The starting design is a 72-residue minibinder that lays its second and third helices against coiled-coil-helix-coiled-coil-helix domain-containing protein 7, from jawed vertebrates.

Target: MMANKSSAQKVRNADSNPCIEESDNSQRCLDAYNYDKNMCSAYFMKYKSCRKYWHDVMLQRKRSGVKPEMPNAEERQQILTALGGKPY

Starting design: MAEELRRLIEDAVANSKDPREAQRRLVRTARRIDRAFASGALTMAEYRELKRMALAVLNHAAMEEDDEEDNQ

Backbone model:
Amino acid sequence: MMANKSSAQKVRNADSNPCIEESDNSQRCLDAYNYDKNMCSAYFMKYKSCRKYWHDVMLQRKRSGVKPEMPNAEERQQILTALGGKPY
Amino acid sequence: MAEELRRLIEDAVANSKDPREAQRRLVRTARRIDRAFASGALTMAEYRELKRMALAVLNHAAMEEDDEEDNQ
Repeated sequence: MMANKSSAQKVRNADSNPCIEESDNSQRCLDAYNYDKNMCSAYFMKYKSCRKYWHDVMLQRKRSGVKPEMPNAEERQQILTALGGKPY
Repeated sequence: MAEELRRLIEDAVANSKDPREAQRRLVRTARRIDRAFASGALTMAEYRELKRMALAVLNHAAMEEDDEEDNQ
């Protein structure tokens, strides 16, 4: 189970977490500033905005009957490319 | 050591009166995790897991959110 090769098919949390980069950035900031969140507020604002964006996308797909409701990593990249970059 | 530190993270989440108390306890615990690793009291695997747990919970506390359920 732990040594299974399915890891070649699964990227780290990218397919299940649309905001993993933003989460990593805010965590990296906390680590760098000895966990002082006030030094990291801009990173938390971006992380919150990312979560809201993909949640809203998921709700729209749910209303339209689209599966999967939360876009996978490839679909998310296509969406961001069409927008010209992250809207968050 | 690792089990005790994990319990402190869980306790800060479960038993704090408000988000500020939870954050103070989590920051204290995260600093202790860093010191324990630097002193050799934790393996790399223990450190990575504890650090990931603590940072994830601190991220949520810093955002002051209700799990985004308002937009159901």

The binder's helix 2 gathers around Y35 in a target loop, while helix 3 runs from that tyrosine across the target's helices toward F44 and Y47. All structures and effects on binding here are computed, and none has been tested experimentally. Each mutant is compared with the template, the best design so far.

Do D34I and E65Y together impair binding? Binder D34, in helix 2, hydrogen-bonds to and rests against target Y35, close to the like-charged target D31; binder E65, in helix 3, has no lasting contact. Yes, predicted binding is severely impaired, and the template stays. The mutant cannot be placed reliably, so contacts offer no explanation, although isoleucine could not keep the hydrogen bond.

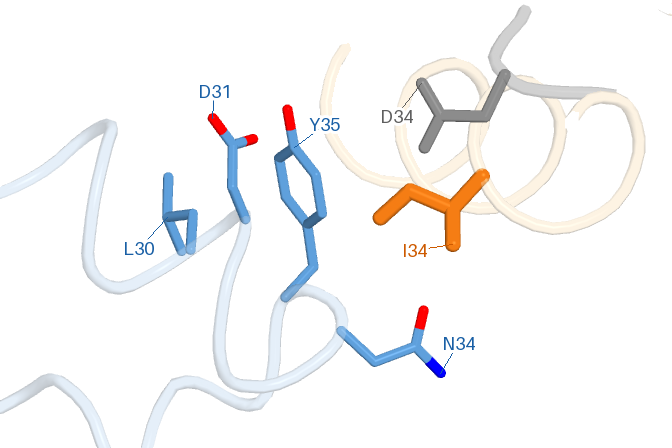
D34I beside target L30, D31, N34 and Y35, with the old side chain gray, the new one orange and target residues blue. Only one of the repeated predictions is pictured each time, with dashes for its possible hydrogen bonds; some don't hold up in repeat predictions, and the text doesn't count them.

What does N59F do to the strength of the complex? Binder N59, in helix 3, hydrogen-bonds to target S23 and S26 and lies against F44 and Y47. The substitution greatly strengthens the modelled complex, and this mutant becomes the template. Phenylalanine gives up the hydrogen bonds but touches all four residues plus target Q27, suggesting that this partly aromatic site prefers a large nonpolar ring.

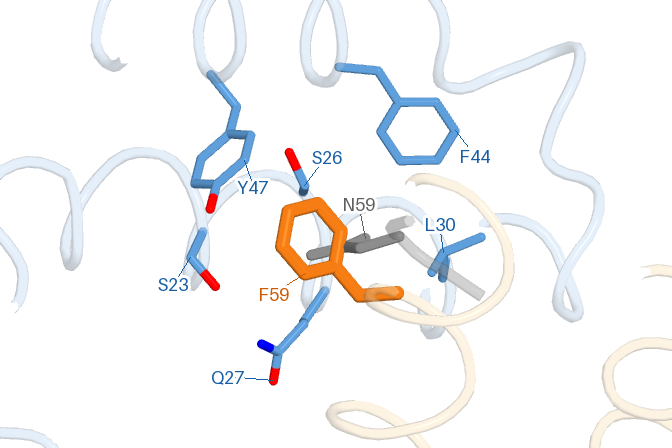
N59F among target S23, S26, Q27, L30, F44 and Y47.

Does A62I favour or disfavour binding? Binder A62, a turn further along helix 3, touches only target F44 in the template. The substitution is predicted to favour binding and is carried forward. Isoleucine also reaches target L30 and K37, probably filling space that alanine leaves empty. Binder L58 now meets target L30, and binder Q23 hydrogen-bonds to target K37.

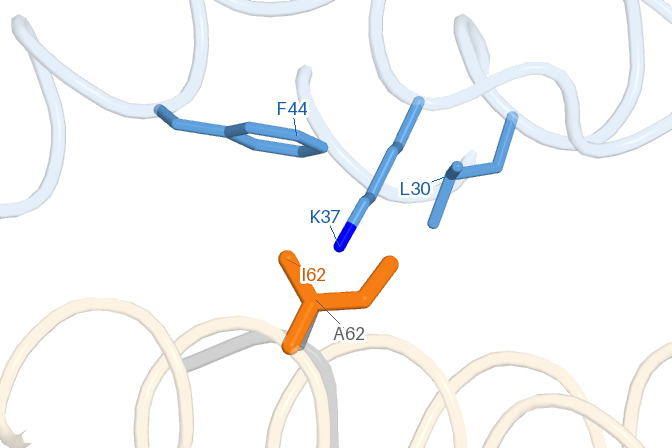
A62I with target L30, K37 and F44.

Should D67E go into the affinity-maturation round? Binder D67, late in helix 3, has no consistent partner in this template. It is optional: predicted binding seems unaffected, and the template is kept. Glutamate carries the same charge and, despite its extra length, finds no partner either.

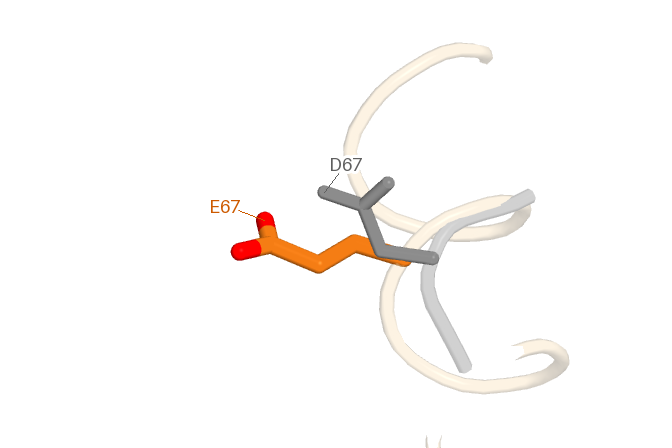
D67E, with no target residue near enough to draw.

What does F59K do to binding? The binder's F59 ring lies against target S23, S26, Q27, F44 and Y47. Predicted binding weakens, so phenylalanine stays. Lysine hydrogen-bonds to target S23 and Q27 but leaves S26, and binder D66 loses its salt bridge to target K48. The polar bonds apparently do not repay losing the ring and partly burying a charge.

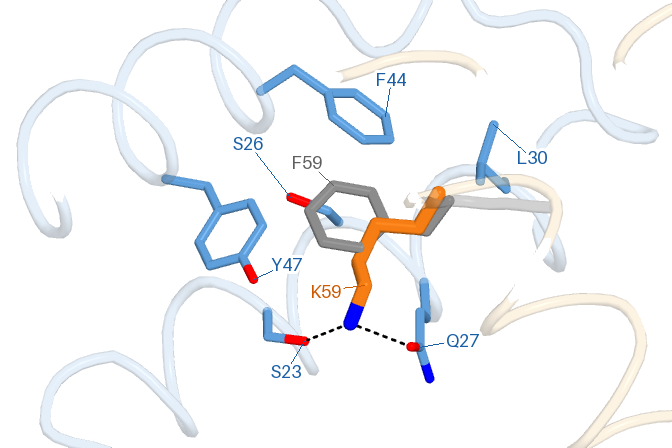
F59K among target S23, S26, Q27, L30, F44 and Y47.

Do A30K and L58K impair binding? Binder A30, in helix 2, touches target Y35, and binder L58, in helix 3, touches target L30 and Y35. Yes, computed binding suffers badly, and both are dropped. No dependable arrangement of the complex emerges. Charges may be unwelcome in the packing around the tyrosine, but neither lysine can be blamed alone.

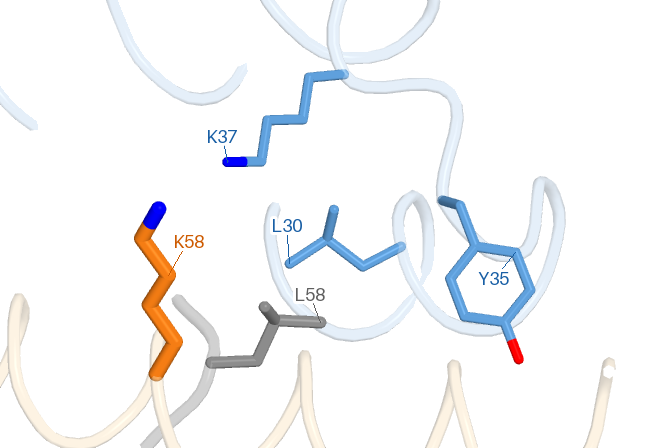
L58K beside target L30, Y35 and K37.

What do A30F and F59N do to the strength of the complex? Binder A30 touches target Y35, while binder F59 fills the site between the target's serines and aromatic rings. They are predicted to weaken it, and the template stands. Asparagine regains hydrogen bonds to target S23 and S26 but misses Y47. Binder F30 touches target Y35, yet binder V27 leaves that ring and binder R31 loses its hydrogen bonds to target N34. Removing F59 probably hurts, given the earlier single substitution; the share of A30F is unclear.

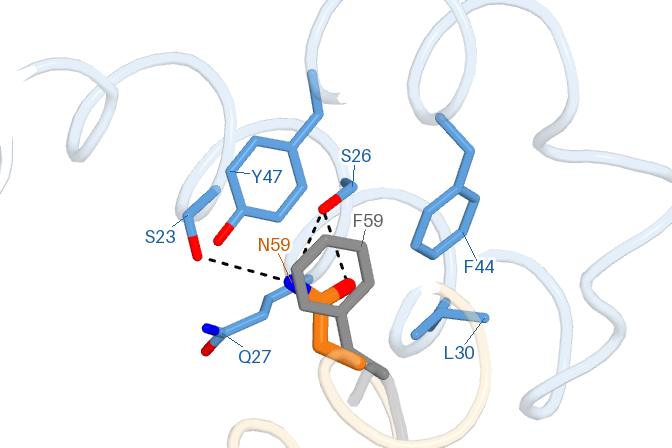
F59N among target S23, S26, Q27, L30, F44 and Y47.

Does F59R favour or disfavour binding? Binder F59 spans target S23, S26, Q27, F44 and Y47. The substitution strongly disfavours modelled binding and is set aside. Arginine hydrogen-bonds to target S23 and touches Y47, but abandons the others. As with lysine, a flexible, charged side chain seems a poor replacement for the ring.

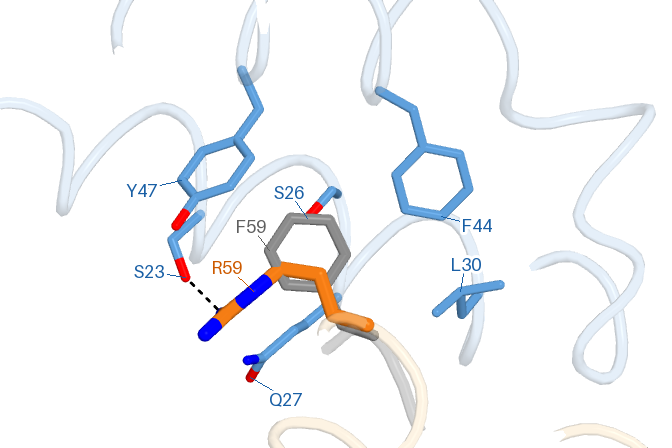
F59R among target S23, S26, Q27, L30, F44 and Y47.

Should R7L go into the affinity-maturation round? Binder R7 sits in helix 1, without a regular target contact. It is optional, since expected binding hardly moves, and the template keeps arginine. Leucine makes no lasting contact either, as befits a position outside the interface.

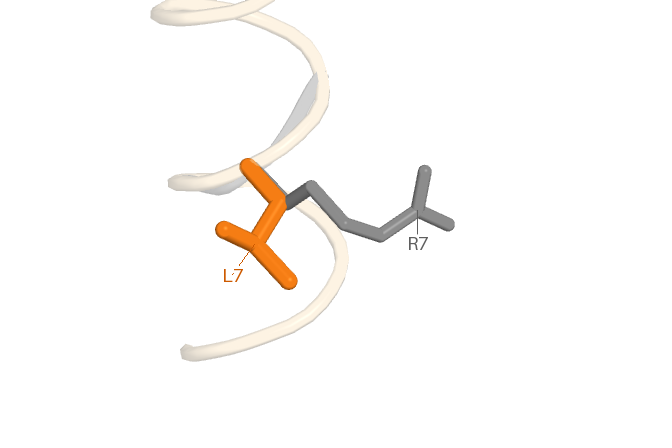
R7L, with the old binder overlaid on the new pose and no target residue close enough to draw.

What do A56I and D66I do to binding? In helix 3, binder A56 only grazes target Q27, and binder D66 forms a salt bridge with target K48. They strengthen predicted binding, and both enter the template. Binder I56 reaches target V11, R12 and Q27, while binder I66 settles against target F44. The added nonpolar contact seems to outweigh losing the salt bridge and binder M63's contact with target K48, though neither substitution is tested alone.

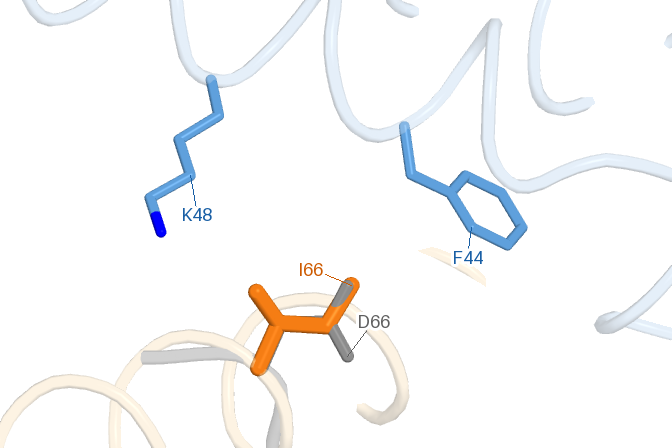
D66I near target F44 and K48, with the old binder overlaid on the new pose.

Do L55R and I62W impair binding? Binder L55, in helix 3, nestles among target Q27, L30, D31 and Y35; binder I62 meets target L30, K37 and F44. Yes, predicted binding falls sharply, and neither is kept. The model yields no trustworthy placement to inspect. Two larger side chains, one charged, may overcrowd the interface.

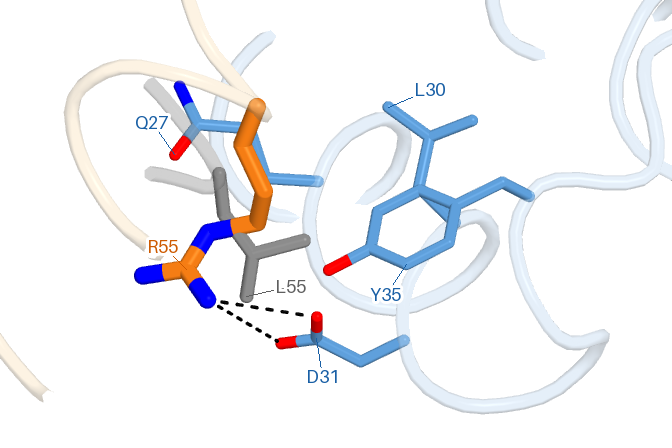
L55R among target Q27, L30, D31 and Y35.

What do A30L and H60R do to the strength of the complex? Binder A30 touches target Y35, and binder H60, in helix 3, touches target V11. Nothing notable is predicted, so the template remains. Leucine keeps the tyrosine contact, while arginine finds no stable partner. Binder K51 stops packing against target Y35, and binder L55 against target L30; these losses appear tolerable or offset.

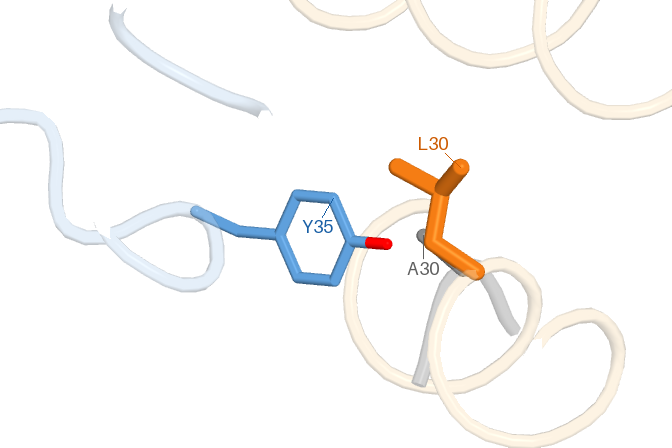
A30L beside target Y35.

Do A30F and L55R favour or disfavour binding? Binder A30 and L55 both touch target Y35, with L55 also meeting target Q27, L30 and D31. The pair disfavours computed binding and is left out. Arginine forms a salt bridge with target D31 but loses L30. Phenylalanine touches target Y35, while binder V27 and R31 lose that contact and R31 loses its backbone hydrogen bond to target N34. Similar losses in both A30F mutants hint that the ring disturbs helix 2, though its cost is not isolated.

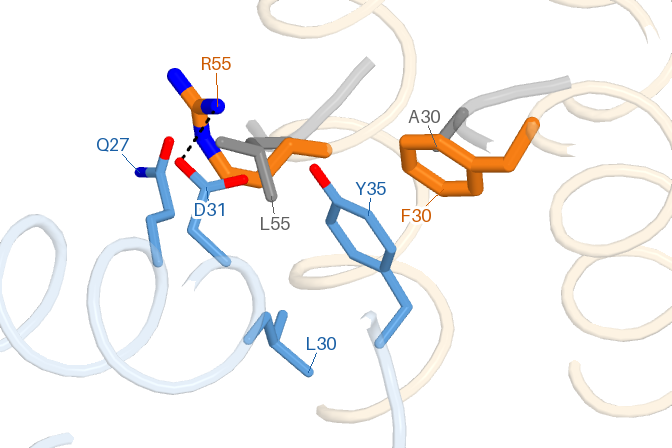
L55R and A30F with target Q27, L30, D31 and Y35.

Should H60L go into the affinity-maturation round? Binder H60 touches only target V11. It is optional; modelled binding seems unchanged, and histidine stays. Leucine meets target A3, S7 and A8 as well as V11, and the contacts do not explain why this wider reach brings no gain.

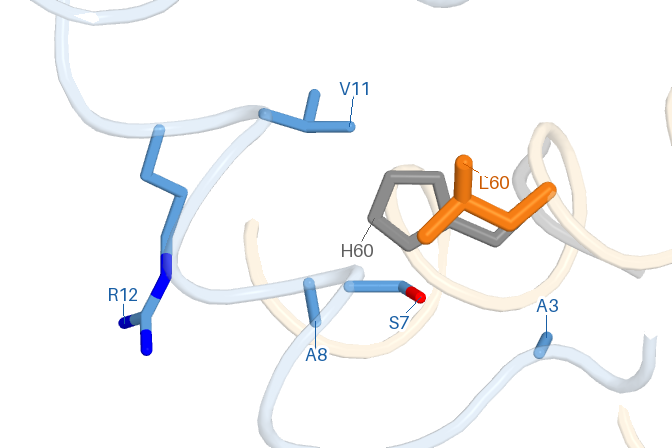
H60L near target A3, S7, A8, V11 and R12.

What does A30V do to binding? Binder A30 rests its methyl group on target Y35. Predicted binding holds steady, and the template is unchanged. Valine keeps that contact, while binder L55 loses target L30 and binder L58 loses target Y35. Extra bulk here seems to offer no net benefit.

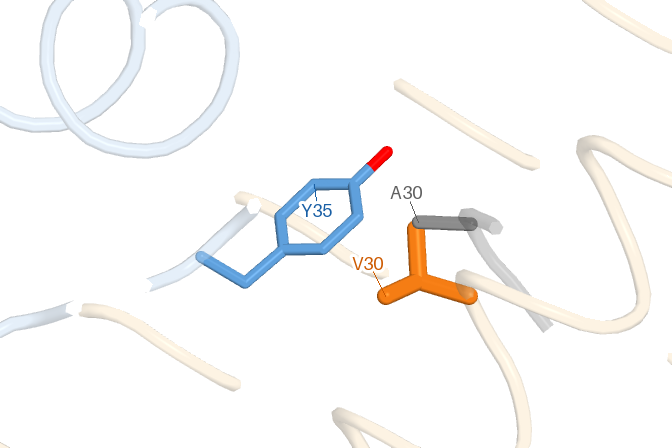
A30V beside target Y35.

Do L55F and D70N impair binding? Binder L55 contacts target Q27, L30, D31 and Y35, and binder D70, at the end of helix 3, forms a salt bridge with target K48. Yes, a large loss is predicted, and both are rejected. Phenylalanine retains only target Q27 and L30, and asparagine merely brushes K48. Target Y35 also loses packing from binder R31 and K51 and its hydrogen bond to binder D34. The rigid ring may disrupt this cluster, but the missing salt bridge could contribute too.

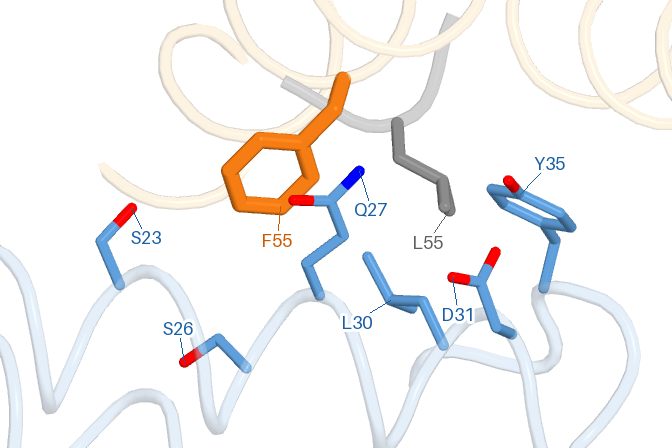
L55F among target S23, S26, Q27, L30, D31 and Y35.

The best design of the series carries A56I, N59F, A62I and D66I. Its interface is modelled with confidence, and its predicted binding is far better than that of the starting design.

Final design: MAEELRRLIEDAVANSKDPREAQRRLVRTARRIDRAFASGALTMAEYRELKRMALIVLFHAIMEEIDEEDNQ

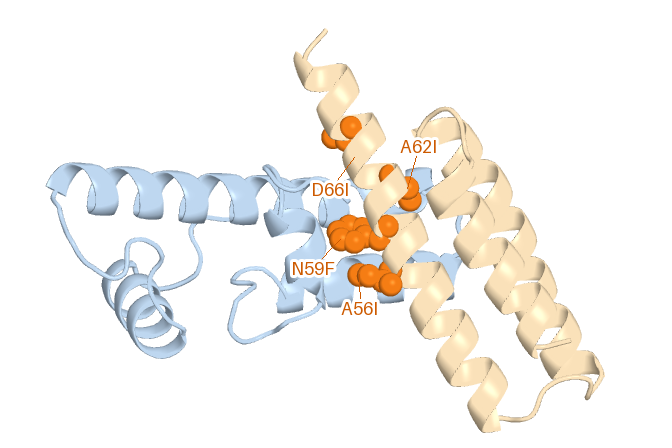
The final complex, with the target pale blue, the binder pale orange and side chains that differ from the start as orange spheres.

For this target, the predictions favour a nonpolar face on binder helix 3. The clearest preferences are phenylalanine at 59, against target F44 and Y47, and isoleucine at 62, against target L30, K37 and F44. Isoleucines at 56 and 66 help as a pair, and binder L55, L58 and M63 complete the face.

Polar contacts border that face in the favoured model. Binder D34 and K51 hydrogen-bond to target Y35, and binder R31 to the backbone of target N34. Binder K51 also pairs with target D31, while binder E65, D67 and D70 pair with target K37, R51 and K48, respectively. Alanine suffices at binder position 30, and the substitutions tried at 7, 60 and 67 make little difference. The predictions argue against asparagine or a positive charge at 59 and, less certainly because the evidence comes from double mutants, against charged or bulkier side chains at 55, 58 and 62 or changes that loosen the cluster around target Y35.